# Reshaping a minibinder against a Ramlibacter DUF1795 protein

The starting design was a 63-residue helical minibinder set against a DUF1795 domain-containing protein from Ramlibacter. Every structure and binding effect described here was computed, not measured.

Target sequence: MLAAALYAMLQPAGAQESREFTSQGLPGSEGVVVRVSHPSHWRKVEVDDEMALAELRGTRGRLTGILQVGRGRLRHDMASACAPERARTMLQNLAAEDADARVTEVFARQHEGRAAYEVRYERRHPPAFMAVRSLIVCLKDSRLVISCGALGPSKPALAEMEPVCRQVLESVRVSKD

Starting binder: MTEKEKEFVEKAKKSMRELVKKYNEIAENGDDDDTFLKLFFVYFQMLLVIYLALPYIKAFLSD

The binder's second helix lay across the target's strands. Binder F36 and F40 sat by target G70 and V145, F44 met target I66 and V132, and L48 reached target M130 and L151. Along one flank, binder L37, K38 and F41 leaned on a target helix bearing M90, L91 and L94. The first helix added scattered contacts, including a salt bridge from K22 to target E97.

Each variant was made from, and compared with, the best design so far, called the template.

## Q45D

Q45D likely left the binder on par with the template. In the second helix, Q45 had touched target Y121 and hydrogen-bonded to target R123. The shorter aspartate lost Y121 but formed a salt bridge with R123, perhaps an even trade. The swap was not kept.

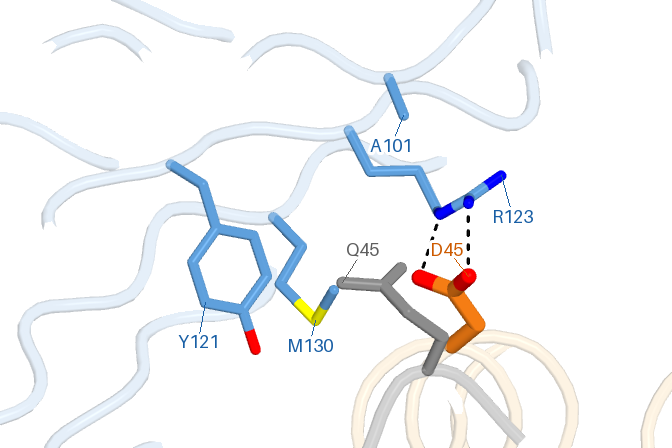
Q45D near target Y121 and R123, with the old side chain gray, the new one orange and target residues blue. In every panel, a dashed line is a polar contact in that particular model; the discussion ignores those that don't recur across predictions.

## I26Y

I26Y weakened predicted binding. Both side chains reached from the first helix to target L94, but with tyrosine, binder K22 lost target L94 and binder D34 lost target M90. The larger ring may have disturbed that packing, and isoleucine stayed.

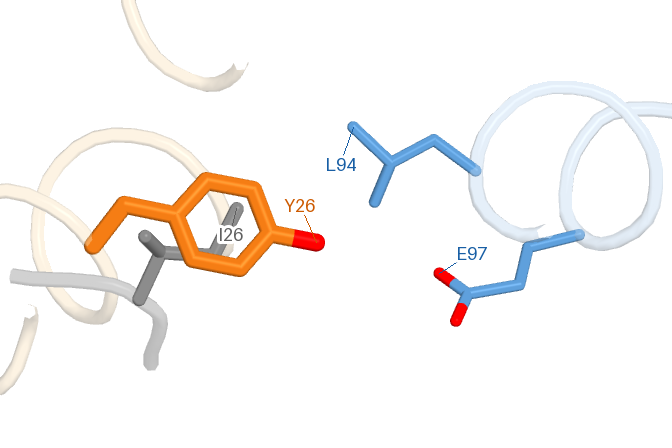
I26Y beside target L94 and E97.

## V49T

In the model, V49T appeared to leave the binder worse at binding the target. V49, in the second helix, had only grazed target R123, and the variant could not be placed reliably, so contacts do not explain the loss.

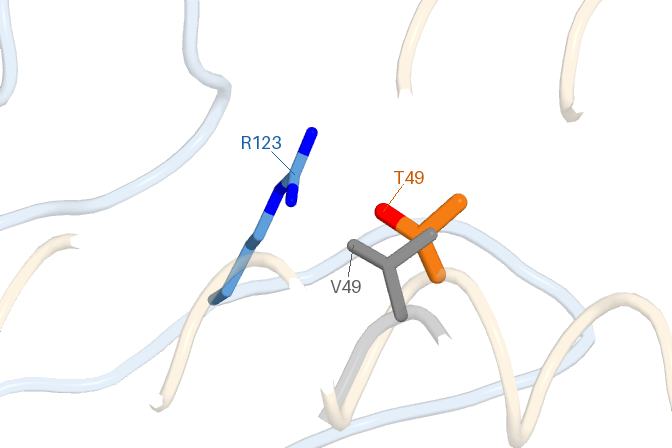
V49T beside target R123.

## Q45I

Q45I gave what was likely a far poorer binder, with no dependable pose. Isoleucine cannot supply the hydrogen bond that glutamine made to target R123. Since aspartate had been tolerated, this position seemed to need a polar partner for the arginine.

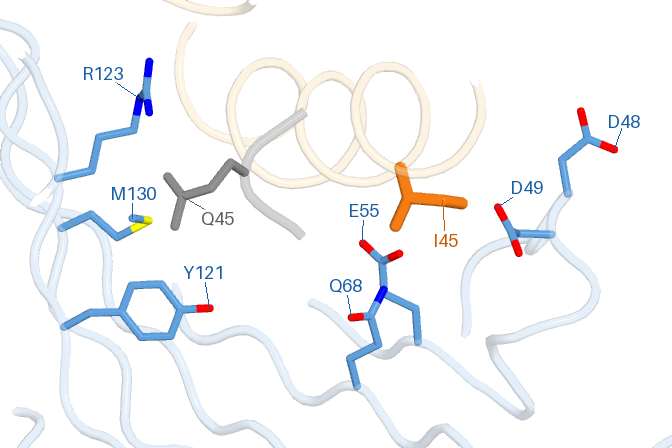
Q45I laid onto the template's pose, near target Y121, R123 and M130.

## F36Y

F36Y made computed binding weaker. Early in the second helix, F36 had rested on target G70, R71, G72 and V145. The variant's placement was uncertain, but a ring lying against a glycine-rich strand may have had no room for an added hydroxyl.

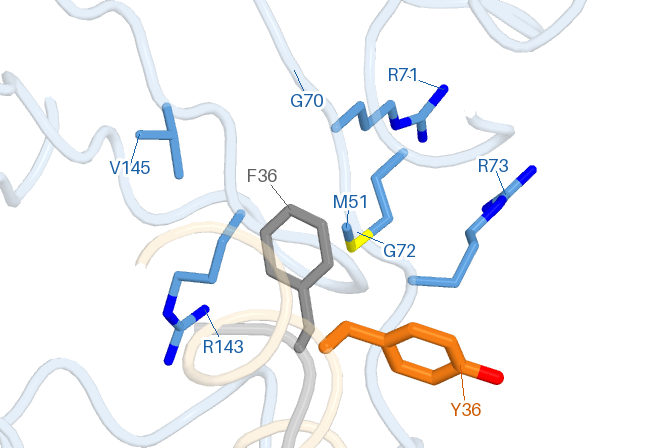
F36Y laid onto the template's pose, near target G70, R71, G72 and V145.

## E7K/K11E/L48Y

E7K/K11E/L48Y appeared in the model to make the binder far better at binding. In the first helix, position 7 had no steady target contact before or after, and K11E gave up target H125.

In the second helix, Y48 kept leucine's contacts with target M130 and L151, added R123, A128 and F129, and hydrogen-bonded to the target backbone at H125 and A128. Binder Y43 also gained a hydrogen bond to target R57. Tyrosine's broad ring and polar tip offer a plausible explanation, although no swap was tested alone. All three entered the new template.

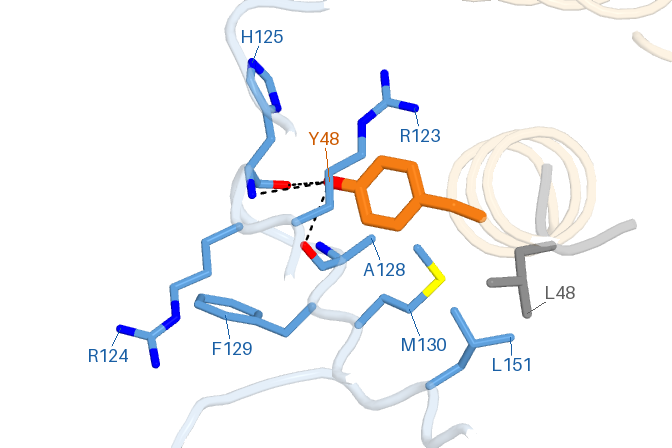
L48Y among target R123, H125, A128, F129, M130 and L151.

## F36P/Y48F/Y51E

F36P/Y48F/Y51E was likely a far poorer binder than the new template, and had no trustworthy pose. Proline could have distorted the helix by target G70, while Y48F removed the hydroxyl that bonded to the target backbone. Y51E put a charge where a ring had met target A128, L151 and G152. Any of these may have contributed.

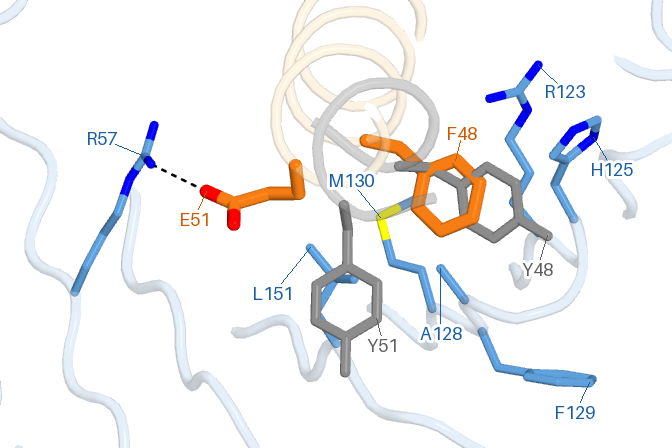
Y48F and Y51E near target R57, H125, A128 and L151.

## D34N

D34N lowered predicted affinity. At the start of the second helix, D34 had formed a salt bridge with target R86. Neutral asparagine still touched target M90 and hydrogen-bonded to target Y117 instead, while binder D33 picked up salt bridges with target R86 and R143. These gains apparently did not replace the original charge pair.

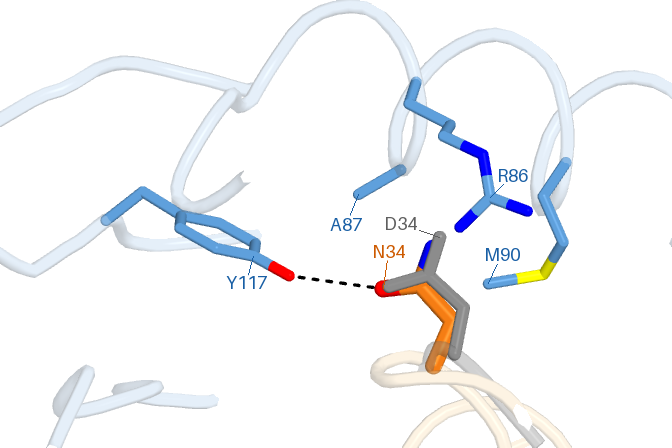
D34N near target R86, M90 and Y117.

## F44M/L47V/V49I

As modelled, F44M/L47V/V49I left the binder worse at binding. In mid-helix, M44 kept target Y121 and V132 and gained Q68, but lost I66, M130 and S147. The shorter V47 also let go of target I66, and position 49 remained marginal. Thinner packing over the strands may explain the result, though the swaps were not separated.

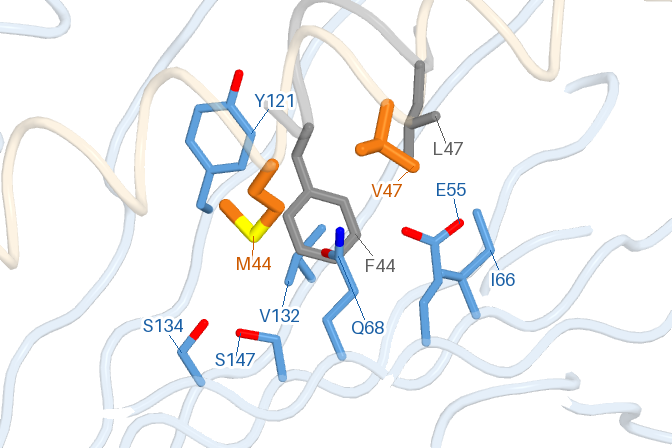
F44M and L47V near target I66, Q68, Y121 and V132.

## F41I

F41I likely produced a much poorer binder. F41 had spanned L91, L94 and A95 on the target helix and Y121 on a target strand. No reliable pose emerged for the variant, and the shorter, branched isoleucine probably could not fill that space.

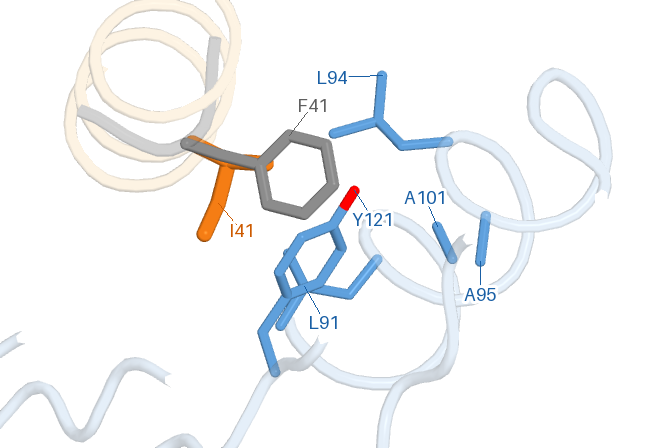
F41I among target L91, L94, A95 and Y121.

## L37K/F40V/Y48I

L37K/F40V/Y48I made predicted binding far weaker and left the pose unresolved. L37K brought a charge to a largely nonpolar patch of target M90, L91, Y117 and I136. F40V shrank the side chain covering target Q68, G70 and V145, and Y48I removed both ring and hydroxyl. Their separate costs are unknown.

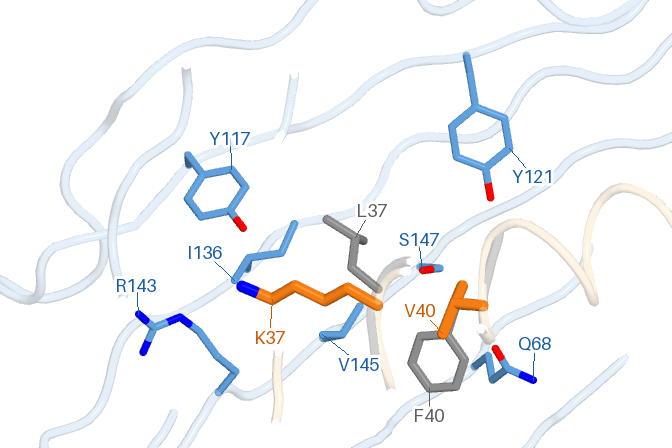
F40V and L37K laid onto the template's pose, near target Q68, Y117, I136 and V145.

## D32E/K38R/F41L

In the model, D32E/K38R/F41L appeared far worse at binding and found no convincing placement. D32, in the binder's loop, had only brushed target R75 and R86, while K38 had lain against target M90 and L94. Losing the F41 ring is a reasonable suspect given F41I, but the other swaps may also have mattered.

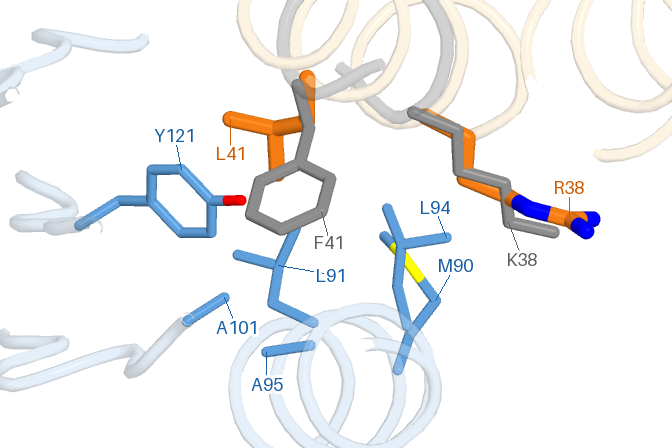
F41L and K38R near target M90, L91, L94 and Y121.

## D31Y/D32E/L37I

D31Y/D32E/L37I was likely a much poorer binder than the template. In the loop, position 31 still only skimmed target R75, and E32 gained target M78. I37 held target M90, L91 and Y117 but lost I136, and binder F40 lost target A52. These modest shifts do not readily explain so large a drop.

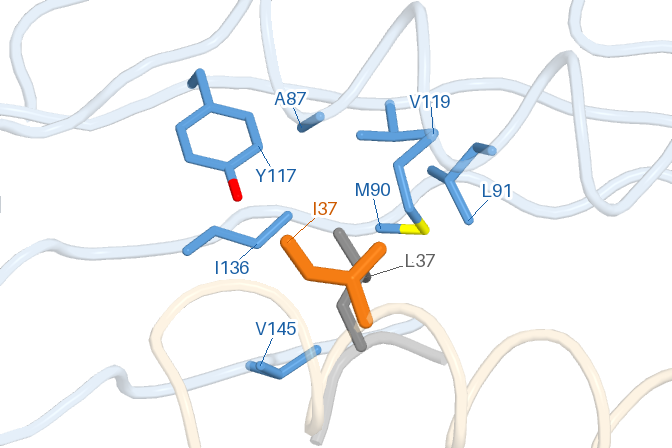
L37I among target M90, L91, Y117 and I136.

## F36L

F36L strengthened predicted binding. Leucine kept the ring's contacts with target M51, G70, R71 and G72 and also reached V145, although binder F40 lost target M51 and binder F44 lost target Y121. Together with F36Y, this suggested that a more compact nonpolar side chain fitted the strand better. The swap joined the template.

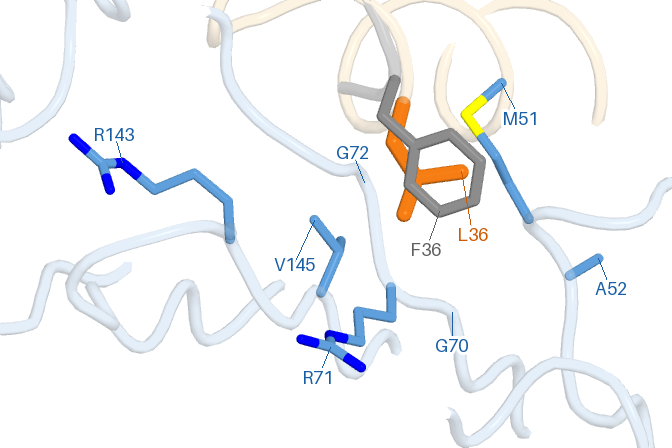
F36L near target M51, G70, R71, G72 and V145.

## Y23R/K38Y/F44Y

Y23R/K38Y/F44Y appeared to leave the modelled binder far worse at binding, without a settled pose. Y23, in the first helix, had hydrogen-bonded to target D49, and K38 had touched target M90 and L94. F44Y added a hydroxyl where the ring had met target I66, M130 and V132. Burying a polar group there could be costly, but that swap was not isolated.

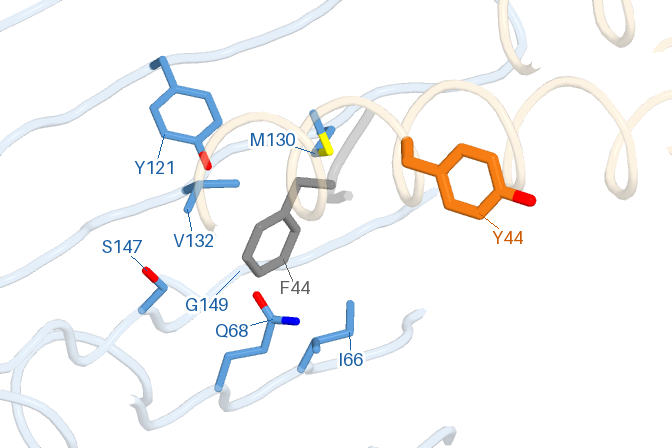
F44Y laid onto the template's pose, near target I66, M130, V132 and S147.

## Y48K

Y48K likely made a far poorer binder, and its position on the target was uncertain. Lysine lacks the ring that had spread over target A128, F129, M130 and L151, and the hydroxyl that had bonded to the backbone. Its positive charge may also have been repelled by target R123.

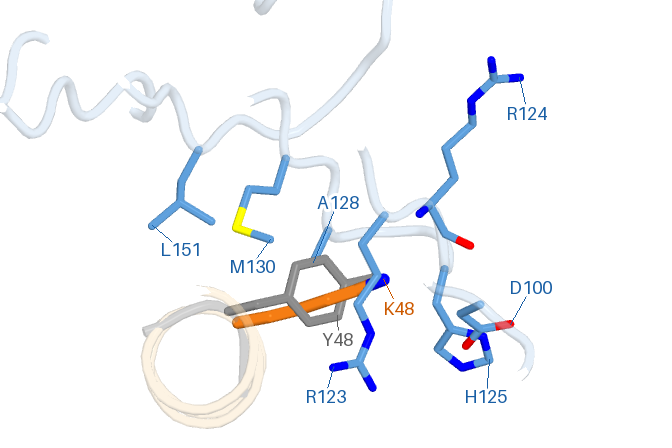
Y48K laid onto the template's pose, near target R123, H125, A128 and M130.

## L39I

L39I made computed binding much weaker, with no reliable pose. L39 had made only glancing contact with target D49 and M51, so the interface offers no clear cause. Isoleucine branches close to the backbone and may have suited the second helix less well.

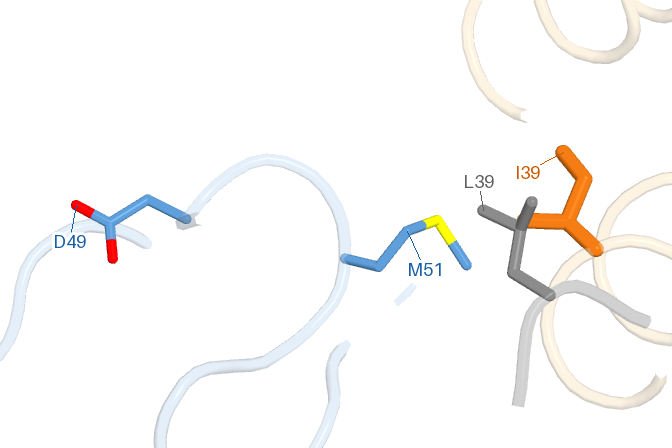
L39I beside target D49 and M51.

## The final design

The best design carried E7K/K11E/F36L/L48Y. It was predicted to bind far better than the start, with a confidently modelled interface.

Final binder: MTEKEKKFVEEAKKSMRELVKKYNEIAENGDDDDTLLKLFFVYFQMLYVIYLALPYIKAFLSD

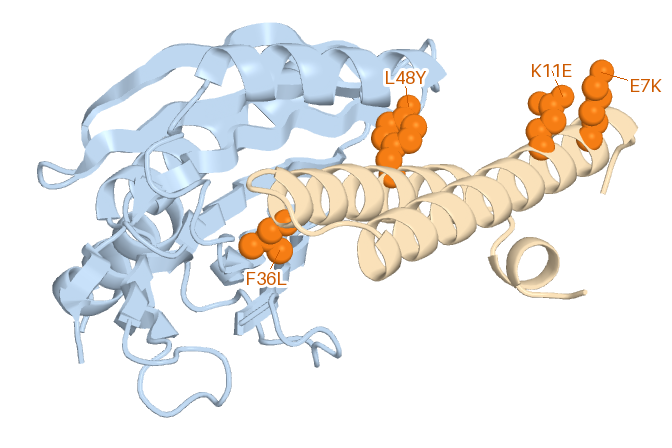
The final complex, with the target pale blue, the binder pale orange and side chains that differ from the start as orange spheres.

## What this target wants from a binder

The predictions favor a helix that lays a nonpolar face across the target's strands and against its neighboring helix. That face was best served by leucine at binder positions 36 and 37 and phenylalanine at 40, 41 and 44. Single swaps support the choices at 36 and 41, while the others rest on contacts and combined swaps. At position 48 the predictions favor tyrosine, whose ring can cover target M130 and L151 while its hydroxyl reaches the target backbone.

Around that face, they favor partners for the target's arginines: aspartate at binder position 34 for R86, and glutamine or aspartate at 45 for R123. They argue against shrinking the central rings, or placing tyrosine at 26 or 36, isoleucine at 45 or lysine at 48. Light contact did not make a position safe to change, since even conservative swaps at binder L39 and V49 weakened predicted binding.